# Side chains at the interface of a minibinder and Protease I

The starting design is a 64-residue minibinder that lays two helices and their connecting loop against Protease I from Actinomycetes.

Target: MAETLQGKRVAILAADGVERVELEKPREALEQAGAQTEVLSIHDGEIQARENDLDAAGTFTVDGLVAGASVAHYDALLLPGGTVNPDQLRVDPDAVSFVREFVESGKPVAAICHGPWTLIEAGVVEGRTLTSFPSIRTDLRNAGADVVDQDVVVDGNLITSRSPDDLPAFCDTIVAKFASNSTQGEVTS

Starting design: MTEEEARDAAAVDEEYDAVLDELGRKRKANGGRRAPPTPEVQELERRADALFERVKEYRWIALR

Folding the sequences together gives this model.
Amino acid sequence: MAETLQGKRVAILAADGVERVELEKPREALEQAGAQTEVLSIHDGEIQARENDLDAAGTFTVDGLVAGASVAHYDALLLPGGTVNPDQLRVDPDAVSFVREFVESGKPVAAICHGPWTLIEAGVVEGRTLTSFPSIRTDLRNAGADVVDQDVVVDGNLITSRSPDDLPAFCDTIVAKFASNSTQGEVTS
Amino acid sequence: MTEEEARDAAAVDEEYDAVLDELGRKRKANGGRRAPPTPEVQELERRADALFERVKEYRWIALR
């Protein structure tokens, strides 16, 4: 096992309505590569997961409140999708603040599906090239992003994908990008 | 890693997670992450940072 993410800590920020496979599959890939993952949310307890937005798909345990989290304690951030999930995150000032600080730190941030709604609210997409679920691409363009329709887009520290069909490519890309020699602990701490 | 080291690491992880939750609750009650921290919040921040250094130490031990 070339566990390329050994010693890395990855924050997964999600609220109720998260698309189950968009949290679960990347978490599995990151952990298989040796990372520790932590689910952060806007409330404690459990968050409700969905399948295709409308069907209940169980829950995920919350490891900590985003309001208490420090960007300095994580090496990378994952923003899964679903529609209700990022809709709730984007109106929570603590979630938005955490995301903005994370992107501004230069550490890797990955978002899939509707997850980029939270990036819009954080004010961090102007001039960036990214993708998303089709239905929010006009929102991203209006926020100043260069939006493309590709399975995975990498622009500096931002990695984005469109939907569950992209998960194999998304997971491979985030494992590689979160493992790159941009170790935030060596530079920023 | 010895069994004693594994128990210590689990205890540190639990305490770190508990402090993170308390800090989150106190910050929300005080107006969120962007509000000026009270002395209580500042103490929790110091505790979280100190516990995180121990979390890092046990991760290095486990990697050996």

The binder's first helix runs along target residues L65 to G68, its loop reaches target D94, F98 and E101, and its second helix rests by target R9 and H73. All structures and binding changes here come from a model's assessment of each variant's interface, not from measurement. Each trial is compared with the baseline, the best design up to that point.

## The loop and the first helix

What happens with R33K, in the binder's loop?

Result: Predicted affinity falls sharply. The arginine forms a salt bridge with target E101, hydrogen-bonds to the backbone of target V66 and A69, and lies against target A67, D94 and F98. With lysine, the model cannot place the binder reliably, which suggests that positive charge alone is not enough.

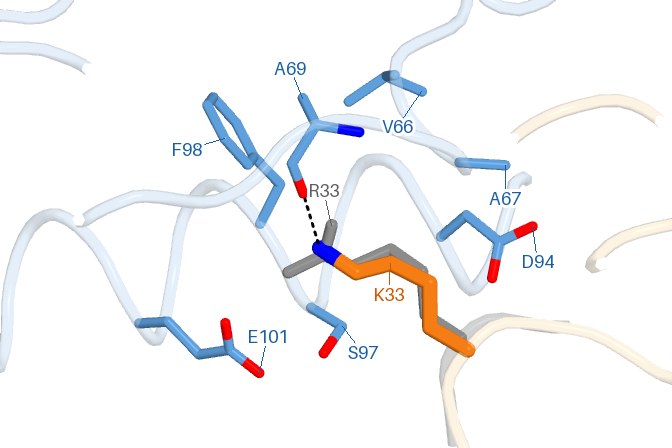
R33K beside target A67, D94, F98 and E101, with the old side chain gray, the new one orange and target residues blue. Here and below, any dashes link polar atoms that lie close in one sampled model; the text follows the consensus of the predictions, so the two can differ.

How does D21N, in the first helix, fare?

Result: The design is far more likely to bind, by the model, and becomes the baseline. Asparagine keeps the hydrogen bond to the backbone of target L65 and adds contact with target G64, while binder R25 gains a salt bridge to target D44. Shedding a negative charge near an acidic surface probably helps.

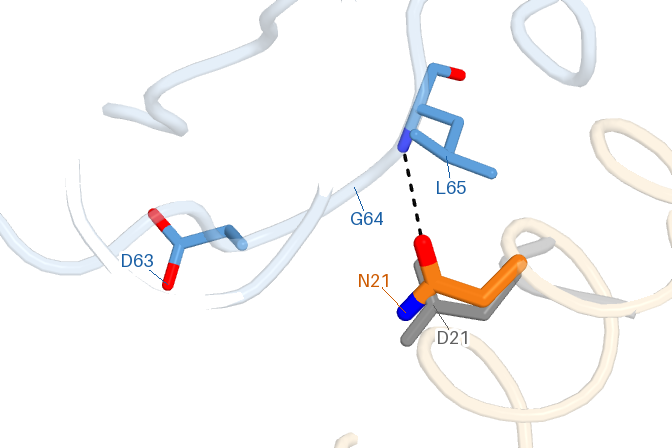
D21N with target D63, G64 and L65.

What does L20D do next door?

Result: Predicted affinity falls. Leucine rests against target G64, G68 and A69, whereas aspartate only grazes the last two. Lost packing may contribute, as may added negative charge near the target's acids.

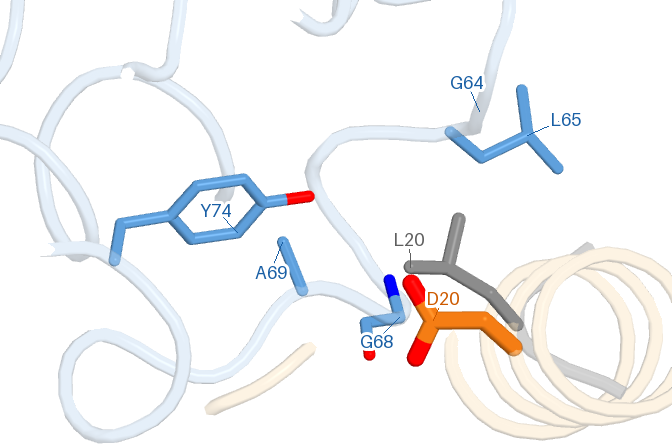
L20D with target G64, G68, A69 and Y74.

What follows from D17K, a charge reversal in the first helix?

Result: Predicted affinity rises, and the replacement is carried forward. Aspartate sits close to the similarly charged target E38 and D63, while lysine packs against D63 and forms a salt bridge with it. Relief of repulsion is a likely reason.

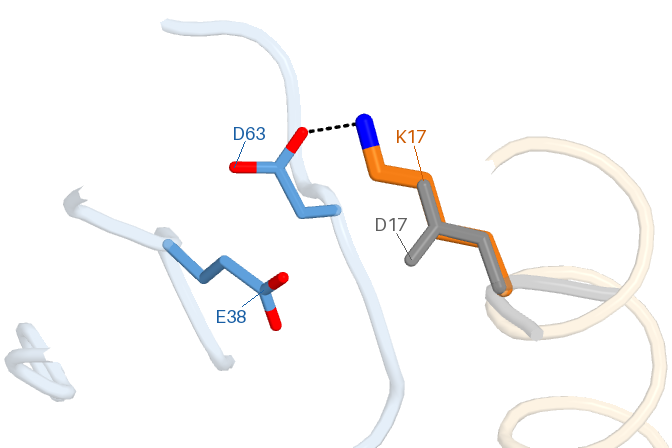
D17K with target E38 and D63.

Does Y16F, which removes a hydroxyl from the first helix, matter?

Result: Predicted affinity holds about level, so the baseline keeps tyrosine. Phenylalanine loses the hydrogen bond to target H73 but stays against that residue and also meets target R9. Other contacts shift in both directions, and the hydroxyl appears dispensable.

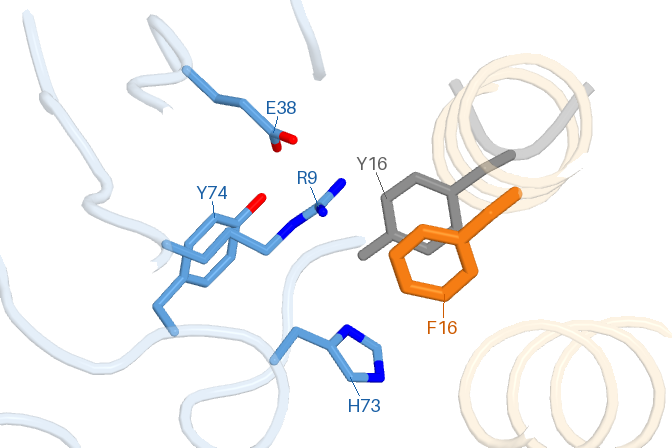
Y16F with target R9, E38, H73 and Y74.

What about R27L, late in the first helix?

Result: By the model, the design is far less likely to bind. Arginine hydrogen-bonds to the backbone of target A67, which a leucine side chain cannot do. That bond may anchor the helix, though the variant's placement is too uncertain to show new contacts.

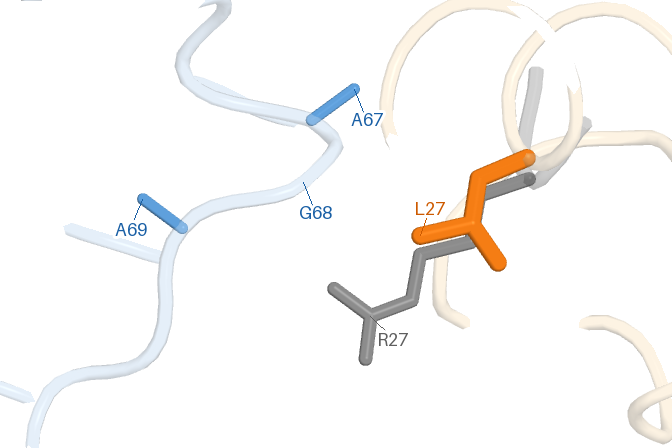
R27L with target A67, G68 and A69.

How does L20R compare with the baseline?

Result: Predicted affinity rises, and L20R joins the baseline. Leucine lies against target G64, L65, G68 and A69. Arginine keeps the G68 contact, forms a salt bridge with target E38, and hydrogen-bonds to target Y74 and the backbone of target D63. These bonds seem to outweigh its closeness to the positive target R9 and the loss of binder K17's salt bridge.

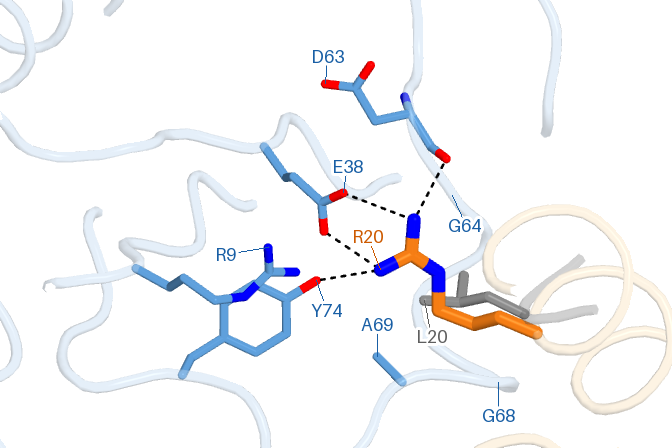
L20R with target R9, E38, D63, G68 and Y74.

## The second helix

What is the effect of adding a hydroxyl with F52Y?

Result: The design is less likely to bind, by the model. Both rings sit against target R9 and H73, and tyrosine adds a hydrogen bond to the H73 backbone. The contacts do not explain the decline.

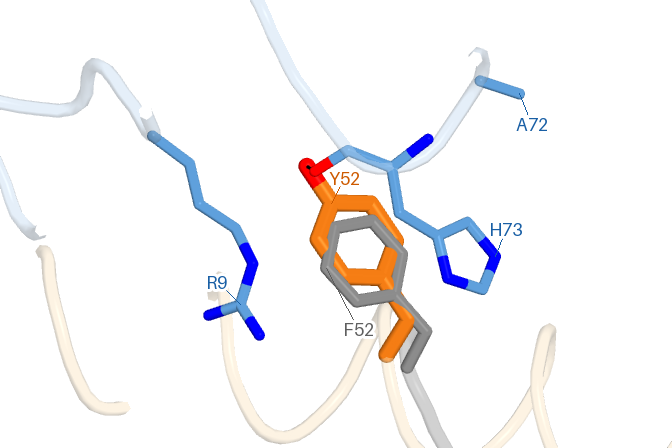
F52Y with target R9, A72 and H73.

## Around target L65 and D94

How does R25L, in the first helix, turn out?

Result: Predicted affinity is little changed, and arginine stays. Leucine settles against target L65, which arginine only brushes, but binder N21 loses its hydrogen bond to that residue's backbone. The gain and loss may cancel.

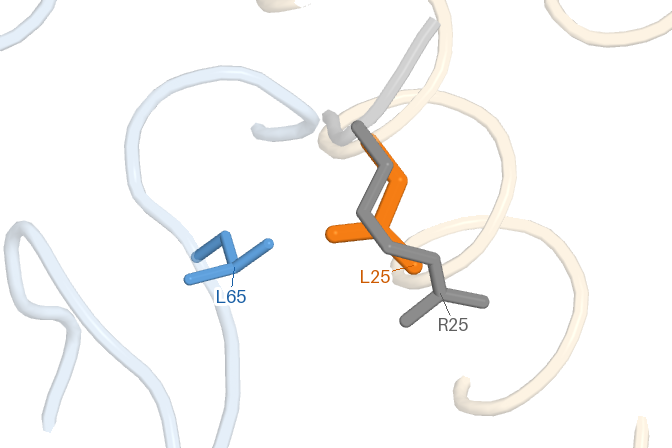
R25L with target L65.

What happens when R34Q removes a charge from the loop?

Result: The design is about as likely to bind, by the model, and the baseline stands. Either side chain rests on target S97, so this contact does not seem to need a charge.

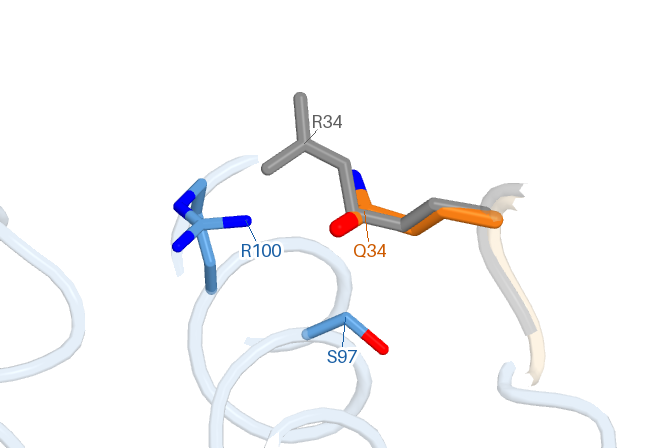
R34Q with target S97 and R100.

What does the branched, nonpolar replacement N21I do in the first helix?

Result: Predicted affinity falls. Isoleucine gives up the hydrogen bond to the backbone of target L65 and only skims the surface. Binder R20 also loses its hold on target D63 and G68, although binder K17 regains its salt bridge. Asparagine may help seat this part of the helix.

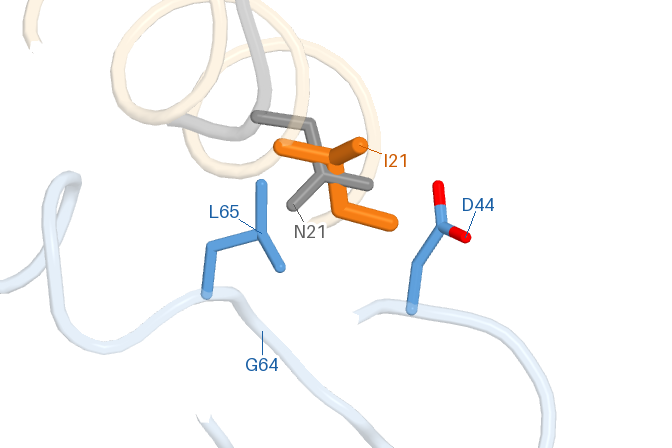
N21I with target D44, G64 and L65.

Does K28R, near the end of the first helix, make a difference?

Result: There is little change in predicted affinity, so lysine remains. Both residues touch target A67 and form salt bridges with target D92 and D94, suggesting that either positive group serves.

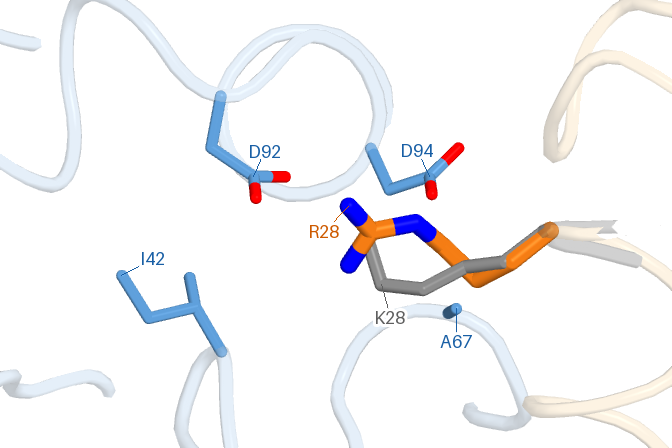
K28R with target I42, A67, D92 and D94.

## The loop between the helices

How does the design respond to R33L?

Result: Predicted affinity falls. Leucine retains the packing and main-chain hydrogen bond with target D94, but loses arginine's links to target A67, A69, S97, F98 and E101. It probably lacks the reach and polar tip to span this site.

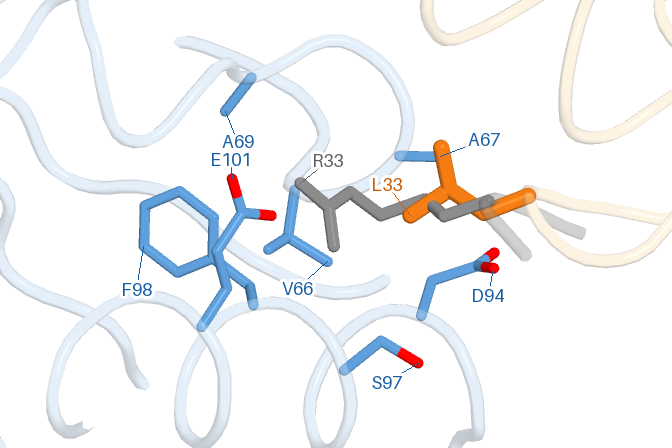
R33L with target A67, A69, D94, S97, F98 and E101.

What comes of adding a side chain with G32R?

Result: By the model, the design is less likely to bind. Glycine lightly touches target D94, and arginine finds no lasting partner. Neighboring binder R33 loses its packing with target A67 and F98 and its main-chain bond to D94, so glycine may permit the turn that positions it.

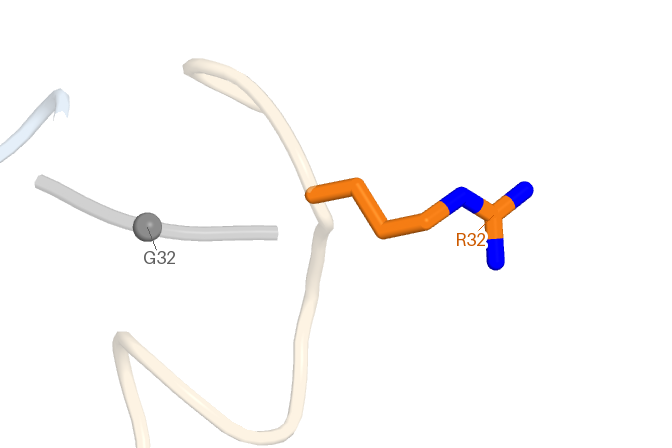
G32R, with the old binder laid onto the new pose and no target residue near enough to draw.

What does reversing the charge with R33E do?

Result: Predicted affinity falls steeply. Glutamate keeps the main-chain bond to target D94 and lies against target P93 and S97, losing arginine's contacts with target A67, A69, F98 and E101. Repulsion from the nearby acids plausibly adds to the cost of losing arginine.

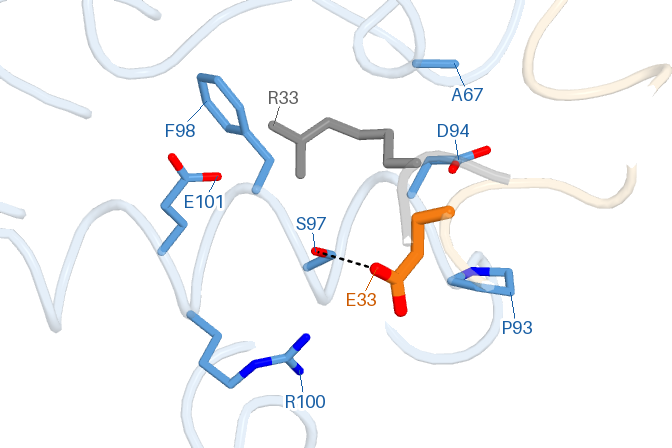
R33E with target P93, D94, S97, F98 and E101.

## The first helix near target D44 and D63

How does an aromatic ring fare in N21Y?

Result: The design is less likely to bind, by the model. Tyrosine packs against target D44 and L65 and hydrogen-bonds to D44, in place of asparagine's bond to the L65 backbone. Taken with aspartate and isoleucine, this suggests a preference for a small, neutral, polar side chain.

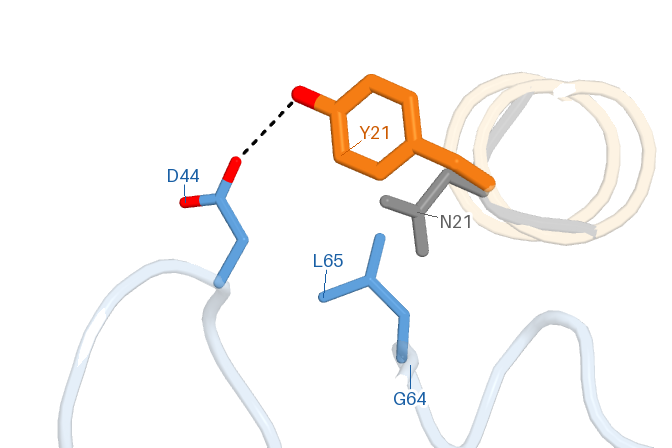
N21Y with target D44, G64 and L65.

What does K17R change?

Result: Predicted affinity stays about the same, and lysine is kept. In this baseline lysine scarcely reaches target E38 and D63, while arginine forms salt bridges with both. Avoiding a negative charge here may therefore matter more than pairing charges.

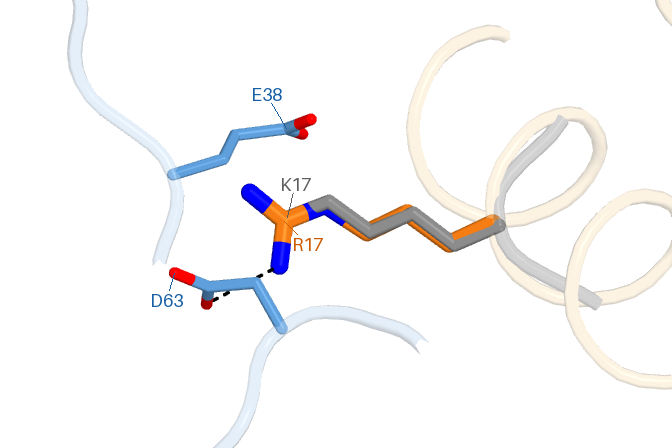
K17R with target E38 and D63.

What about the bulky replacement R25W?

Result: The model finds the design about equally likely to bind, so the baseline is unchanged. Where arginine grazes target L65, tryptophan rests on it and hydrogen-bonds to target D44. As with leucine, binder N21 loses its bond to the L65 backbone, perhaps offsetting the gain.

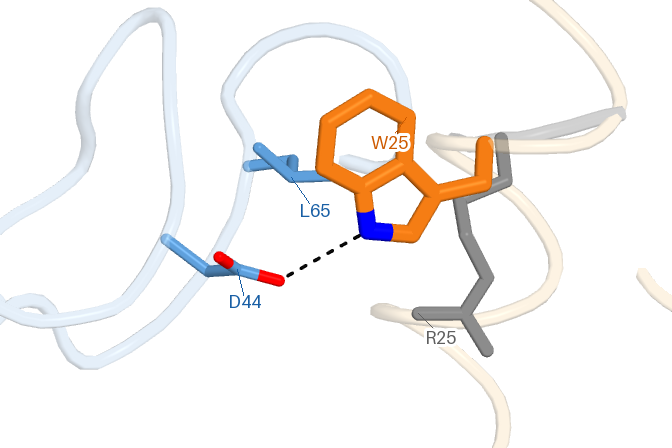
R25W with target D44 and L65.

## The whole interface

The best design overall is D17K+L20R+D21N, which by the model is far more likely to bind than the start.

Final design: MTEEEARDAAAVDEEYKAVRNELGRKRKANGGRRAPPTPEVQELERRADALFERVKEYRWIALR

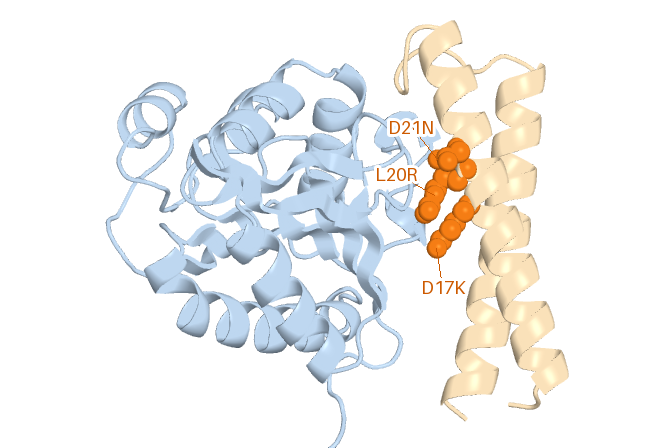
The final complex, with the target pale blue, the binder pale orange and the side chains that differ from the start as orange spheres.

Along the first helix, the predictions favor side chains suited to the target's acids and exposed backbone: lysine or arginine at binder position 17, arginine at 20 to reach target E38 and Y74, asparagine at 21 for the backbone of target L65, and arginine at 27 for that of target A67. In the loop, they favor glycine at 32 and arginine at 33, which spans the site around target F98 and E101. In the second helix, phenylalanine is preferred to tyrosine at 52.

Binder positions 16, 25, 28 and 34 tolerate the replacements tried. The predictions argue against acidic residues at binder positions 17, 20, 21 and 33, branched or bulky ones at 21, and giving up the arginine at 27 or 33, where even R33K carries a large predicted cost.